The target is a VapC45 PIN-like domain-containing protein from Acetobacteraceae.

Target sequence: MRFVFDENHPPILARVVAPLGELDGHNVTSVRDLGIAGMKDVELFGVLVDDTVRTVLLTTDKAMSRRQHEVAAIRDTGAIVVVGCKGWNQQGDVIERARHLVWWWPMMVQCAGNADRGSFLELPWSSKVAMLKRWRA

Starting nanobody, numbered sequentially along its chain: QVQLVESGGGLVRPGGSLRLSCAASGSDFIAAVMGWYRQAPGKQRELVARITSSGSIDYADSVKGRFTISRDNAKNAVYLQMNSLKPEDTAVYYCNALFRGRWLEAYWGQGTQVTVSS

Predicted complex (target, then binder):
Amino acid sequence: MRFVFDENHPPILARVVAPLGELDGHNVTSVRDLGIAGMKDVELFGVLVDDTVRTVLLTTDKAMSRRQHEVAAIRDTGAIVVVGCKGWNQQGDVIERARHLVWWWPMMVQCAGNADRGSFLELPWSSKVAMLKRWRA
Amino acid sequence: QVQLVESGGGLVRPGGSLRLSCAASGSDFIAAVMGWYRQAPGKQRELVARITSSGSIDYADSVKGRFTISRDNAKNAVYLQMNSLKPEDTAVYYCNALFRGRWLEAYWGQGTQVTVSS
């Protein structure tokens, strides 16, 4: 799979988990590292659309709430969307968020790999790892 | 290894012109999205122009009508023609190549300085 962190996540979060993803043949990167941060939605959707490779977009509840009218267009790309819960960027500093991502990484990969294309999944802020639930969209 | 080398930067007076070149090697760039970005001191890197493999082009609003991006797939090169240059165009200009295949990868050049002043 390809995992793409959007501009709502610091690039360091993608870089922290990228070696873990590579162990299982997953590509992990960010829109900032690709040079497409702050671009028109057509550029992001051009990265998300691929019939041959399952792609996972990592974003936040706040970002998706601002883009609620675009949910259908994002779903139509066929990407799996993993949405950090409400207040995710306020729950801890970047180190704590990196630890949280590492802790949840195996479950998130499993859920994203098994989800229907265009599914929206929520990444909670919890120490108890469980299957990701559907995000309200 | 993929390498991108920018050239053609320099000092020019307001209203002048420059042509930037990006020589690309180490892969076939026909499928890549090629772009020019710039970074002025104390500012974030911003898009200037981008050209897709299908030939679709996008410009930053601040450069529309003055700058023209083009590519030569036979030479693995991308160009930026900069006309009617303004002091606000002063920055380091970077070439970027984005490969959107099974593995998403982006490559950046080292940059070339453009200075527009009297």

Every structure and binding effect described here is a computed prediction, and none has been measured.

## Positions 58, 96, 98 and 104

Does D58E/N96D/L98Y/L104Y push the binder's affinity up or down? Down, by prediction, so the starting design remains the incumbent, the best so far.

In that design, CDR3 residues Leu98 and Leu104 pack against target Leu34, which Asn96 grazes. Leu104 also meets target Arg2, Thr29 and Val47, while Asp58 in CDR2 forms a salt bridge with target Lys40. Tyrosines may crowd the hydrophobic patch, but the variant has no reliable pose to show it.

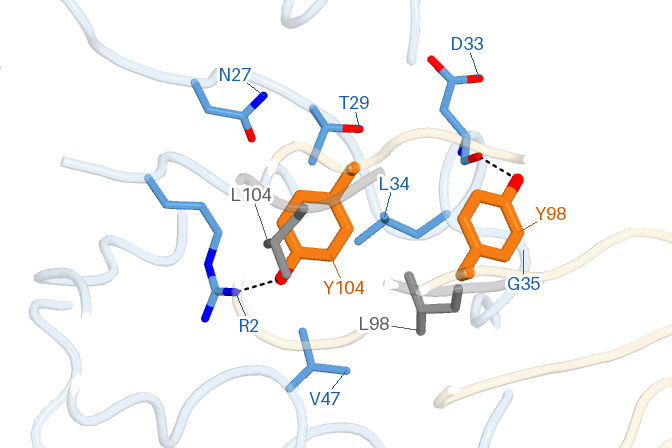
L104Y and L98Y near target Arg2, Leu34 and Val47, with old side chains gray, new ones orange and target residues blue. Each close-up shows one of several predicted models, with close polar atoms joined by dashes; the discussion ignores those that don't recur across predictions.

## Positions 50, 58, 101 and 105

Does R50K/D58Q/G101A/E105R outperform the incumbent at binding? No, it is predicted to underperform.

Binder Arg50 and Asp58 form salt bridges with target Glu43 and Lys40. Lysine keeps the first charge with less reach, and glutamine removes the second. In CDR3, Gly101 gains a side chain and Glu105 reverses its charge. The variant finds no convincing placement, and no single mutation can be blamed.

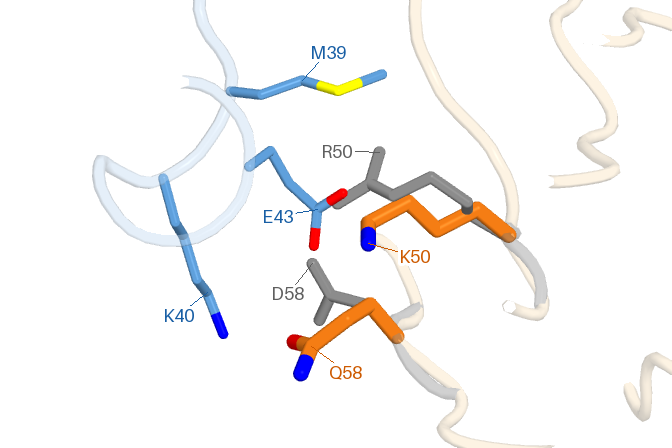
R50K and D58Q laid onto the incumbent's pose, near target Met39, Lys40 and Glu43.

## Position 105

What would you expect from E105Y alone? Expect weaker binding, most likely.

Binder Glu105 only brushes target Leu34. An aromatic ring might seem a better neighbor for leucine, yet the modelled complex becomes uncertain. So faint a contact does not explain the loss.

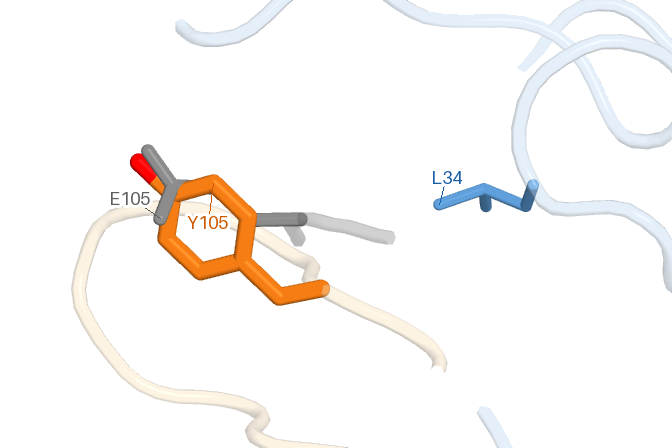
E105Y beside target Leu34.

## Positions 98, 102, 104 and 105

How would binding shift with L98Y/R102N/L104Y/E105F? It is predicted to weaken.

The paired tyrosines again replace the leucines on target Leu34, now with a phenylalanine alongside. Binder Arg102, which rests on target Val53, becomes shorter and neutral. No dependable pose emerges. Both variants with these tyrosines fare poorly, which hints at crowding, though both carry other mutations.

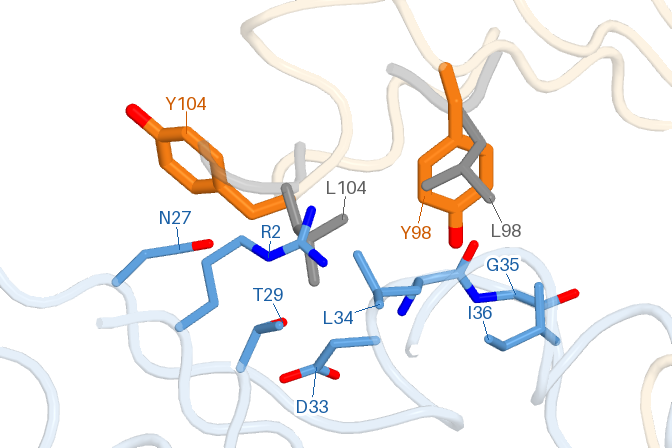
L104Y and L98Y laid onto the incumbent's pose, near target Arg2, Thr29 and Leu34.

## Position 101

Would you say G101Y raises or lowers affinity? It lowers it, in the prediction.

Binder Gly101 makes a backbone hydrogen bond to target Arg2, and with tyrosine the binder has no clear placement. Glycine allows backbone angles that other residues resist, so CDR3 may need it to present that bond.

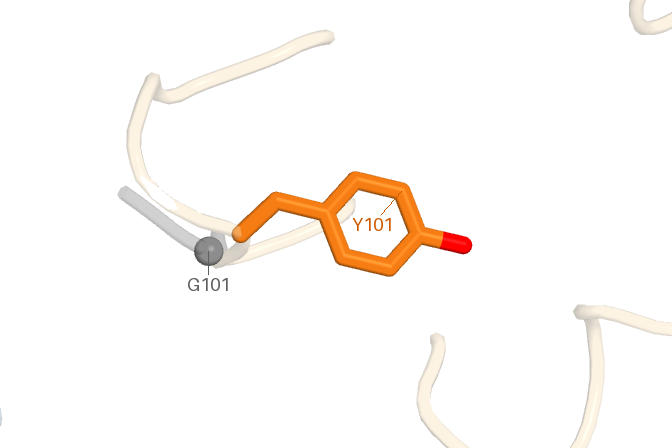
G101Y, with no target residue close enough to be drawn.

## Positions 29, 102, 103 and 105

Does F29L/R102Y/W103G/E105Y bind better than the incumbent? No, its predicted binding is worse.

Binder Trp103 lies across target Glu22, Gly25, His26 and Asn27, and glycine gives up that broad surface. Arg102, against target Val53, also changes, while Phe29 in CDR1 has no lasting contact to lose. The pose is unresolved, but E105Y does that even alone, so the tryptophan's importance stays open.

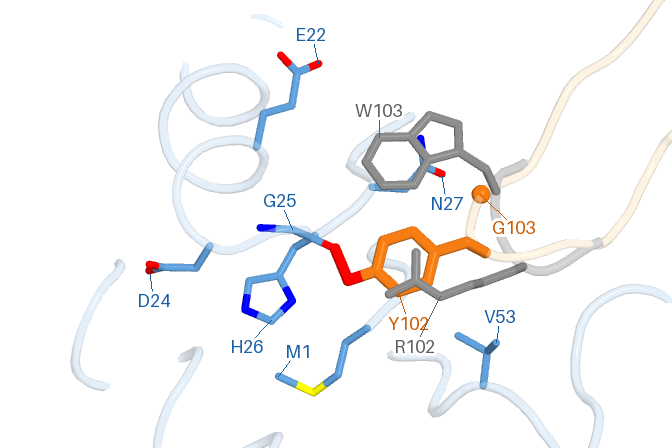
R102Y and W103G near target Glu22, His26, Asn27 and Val53.

## Position 106

What should we expect from A106I? Probably weaker binding, according to the prediction.

Binder Ala106 in CDR3 sits against target Leu34. Isoleucine offers more hydrophobic surface, yet yields no trustworthy pose. Its branching next to the backbone may fit poorly in this version of the loop.

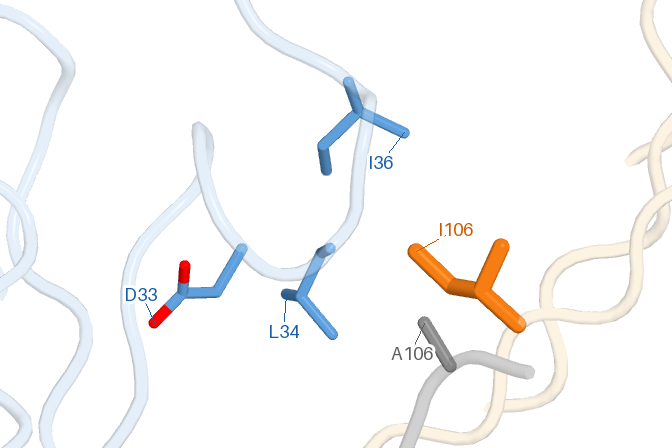
A106I near target Asp33, Leu34 and Ile36.

## Position 28

How would binding change if the binder took on D28T? It is predicted to strengthen greatly, and this variant becomes the incumbent.

Neither aspartate nor threonine at this CDR1 position touches the target steadily. Elsewhere, binder Val33 now packs against target Ile36, Met39 and Val47, while Arg50 loses its salt bridge with target Glu43 and Leu104 leaves target Val47. The effect appears indirect: removing the charge may let the binder settle differently on the hydrophobic patch.

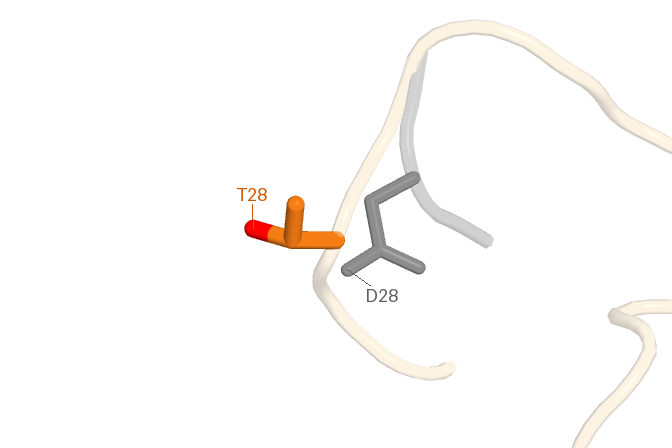
D28T, with no target residue near enough to be drawn.

## Positions 52, 96, 98 and 101

Does T52E/N96G/L98R/G101Q move affinity up or down? Far down, by prediction.

Binder Leu98 now packs against target Leu34 and Ile36, an unfavorable setting for a charged arginine. Gly101, whose backbone bonds to target Arg2, is again replaced. Thr52 in CDR2 and Asn96 have only glancing contacts. The first two changes are plausible causes, but without a credible pose this remains inference.

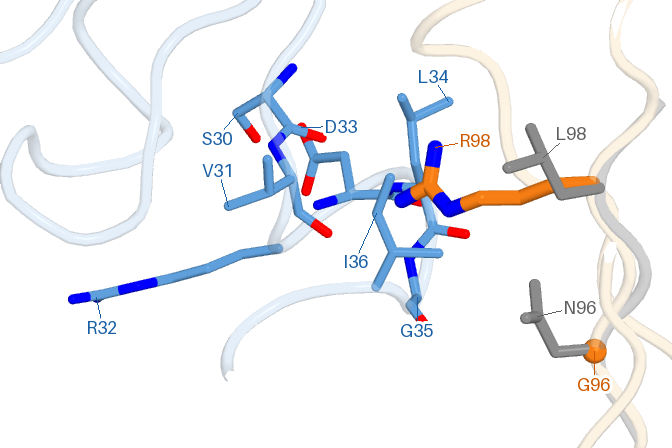
L98R and N96G laid onto the incumbent's pose, near target Leu34, Gly35 and Ile36.

## Positions 56, 96, 98 and 103

Does S56R/N96I/L98I/W103S outperform the incumbent? No, it is predicted to bind far more weakly.

In CDR2, Arg56 replaces serine's hydrogen bond to target Glu43 with a salt bridge, and the isoleucines keep their predecessors' contacts. However, Ser103 retains only target Asn27, giving up Glu22 and His26, and binder Arg50 loses its hydrogen bond to the backbone of target Gly35. A new salt bridge does not guarantee a better design.

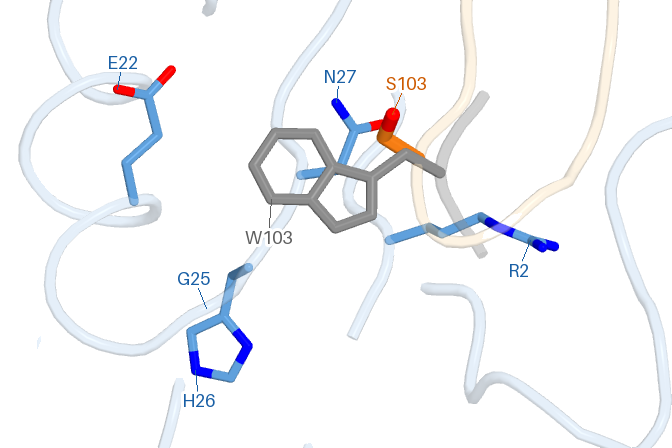
W103S near target Glu22, His26 and Asn27.

## Positions 53, 56, 103 and 105

What would you expect from S53K/S56N/W103G/E105Y? Expect stronger predicted binding, and all four mutations carry forward.

In CDR2, position 53 still has no steady contact, and Asn56 packs against target Glu43 where serine made a hydrogen bond. Gly103 sheds the tryptophan's packing, and Tyr105 grazes target Asn27 and Leu34. Binder Arg100 gains packing on target Asp50, and Leu104 on target Leu48, perhaps because glycine lets CDR3 reseat. No mutation earns sole credit, but W103G and E105Y both appeared in losing variants earlier, so context matters.

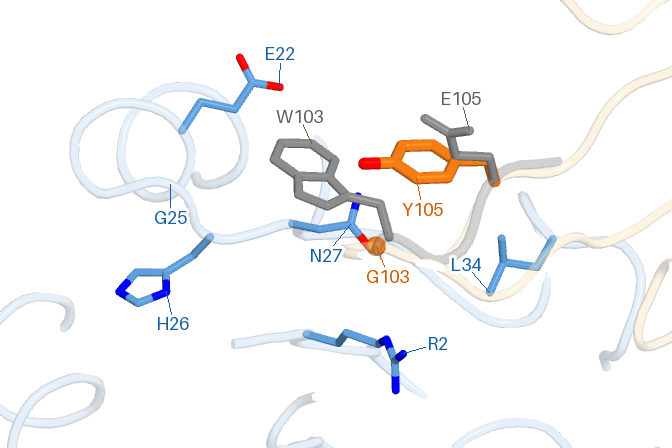
W103G and E105Y near target Arg2, His26, Asn27 and Leu34.

## Positions 50, 57, 104 and 106

How would binding respond to R50K/I57V/L104I/A106K? It is predicted to weaken sharply.

Binder Arg50 hydrogen-bonds to the backbone of target Gly35 and Ala37 and packs against Ile36 and Met39. Lysine, lacking the broad guanidinium group, keeps only the Gly35 bond. Binder Tyr37 in the framework also loses target Gly35, and Val33 loses target Ile36. Ile104 preserves leucine's contacts, Val57 drops a faint one, and Lys106 adds a bond to target Asp33's backbone. The loosened hold on the Gly35 loop seems the likeliest cause.

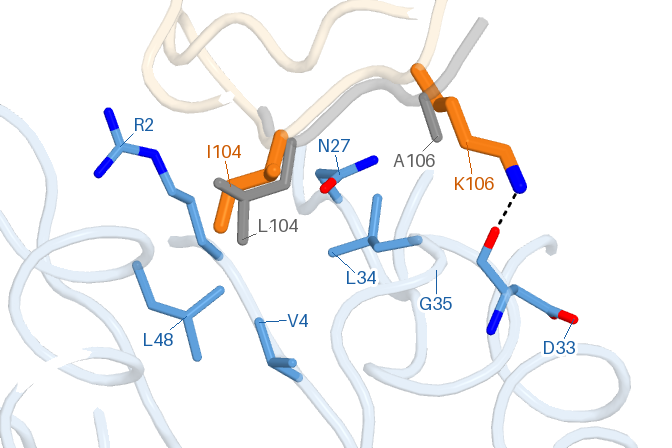
L104I and A106K near target Arg2, Asp33, Leu34 and Leu48.

## Positions 32, 50, 100 and 101

In your view, does A32W/R50I/R100N/G101W raise or lower affinity? It lowers predicted affinity greatly.

Binder Arg100 forms a salt bridge with target Asp50 and hydrogen-bonds to the backbone of target Gly46 and Val47. Asparagine lacks its charge and reach, and isoleucine cannot make Arg50's side-chain hydrogen bonds. Tryptophans also replace Gly101 and the small CDR1 residue Ala32. No reliable pose remains to separate these effects.

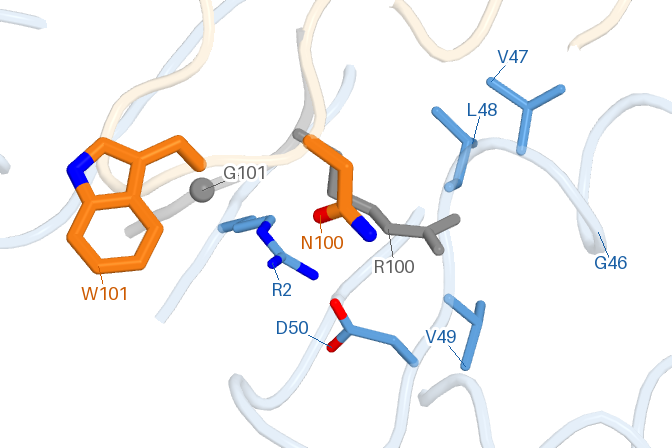
R100N and G101W laid onto the incumbent's pose, near target Arg2, Gly46, Val47 and Asp50.

## Positions 29, 32, 57 and 106

Does F29L/A32D/I57T/A106L outperform the incumbent? Yes, it is predicted to, and it takes over.

Leu106 packs against target Leu34, as alanine did, and may cover it more fully. It branches farther from the backbone than the isoleucine tried earlier, though the background also differs. Binder Leu29 and Thr57 make no steady contact, and Asp32, like alanine, only skims target Val47. Packing on target Gly35, Ile36 and Leu48 is partly lost, so the contacts do not readily explain the gain.

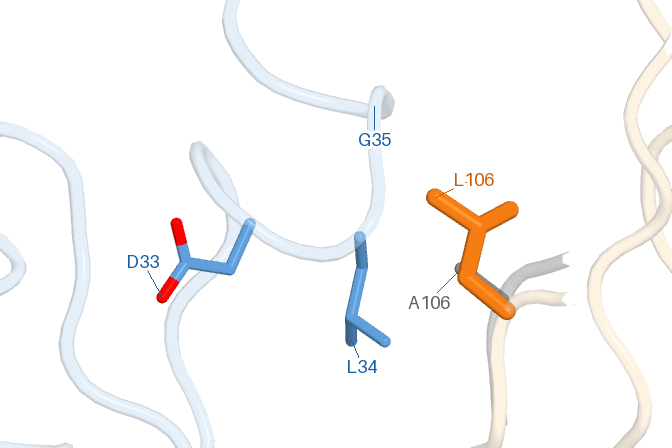
A106L near target Asp33, Leu34 and Gly35.

## Position 103

What would you expect from G103N? Expect much weaker predicted binding.

Asn103 packs against target Asn27, which glycine barely reaches, but binder Arg100 loses its packing on target Asp50. That packing first appeared in the variant that brought in Gly103, suggesting that glycine helps position the loop better than a side chain does.

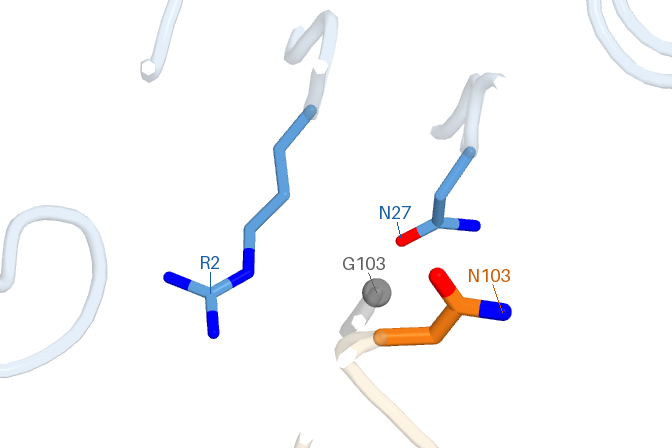
G103N near target Arg2 and Asn27.

## What the target wants

The best design overall carries D28T/F29L/A32D/S53K/S56N/I57T/W103G/E105Y/A106L. It has a confidently modelled interface and is predicted to bind far better than the start.

Final sequence: QVQLVESGGGLVRPGGSLRLSCAASGSTLIADVMGWYRQAPGKQRELVARITKSGNTDYADSVKGRFTISRDNAKNAVYLQMNSLKPEDTAVYYCNALFRGRGLYLYWGQGTQVTVSS

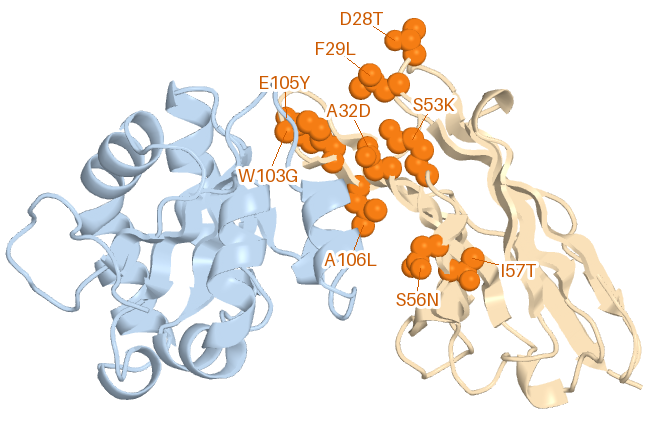
The final complex, target pale blue and binder pale orange, with side chains that differ from the start as orange spheres.

The predictions favor aliphatic side chains on the target's hydrophobic patch: binder Leu98, Leu104 and Leu106 around target Leu34, and Val33 against target Met39 and Val47. They favor arginine at binder position 50, bonding to the backbone of target Gly35 and Ala37, and at 100, reaching target Asp50 and the nearby backbone. Binder Tyr37 adds a hydrogen bond to target Gly35, while Asn56 and Tyr105 rest on target Glu43 and Asn27.

Single mutations support threonine over aspartate at binder position 28, and glycine at 101 and 103, where it probably helps Gly101 and Leu104 make backbone bonds to target Arg2 and Asn27. The predictions disfavor tyrosine at 101, asparagine at 103 and, in the starting design, isoleucine at 106. Less certainly, since these changes came in groups, they argue against replacing Arg50 or Arg100, against tyrosine at 98 or 104, and against a charge at 98.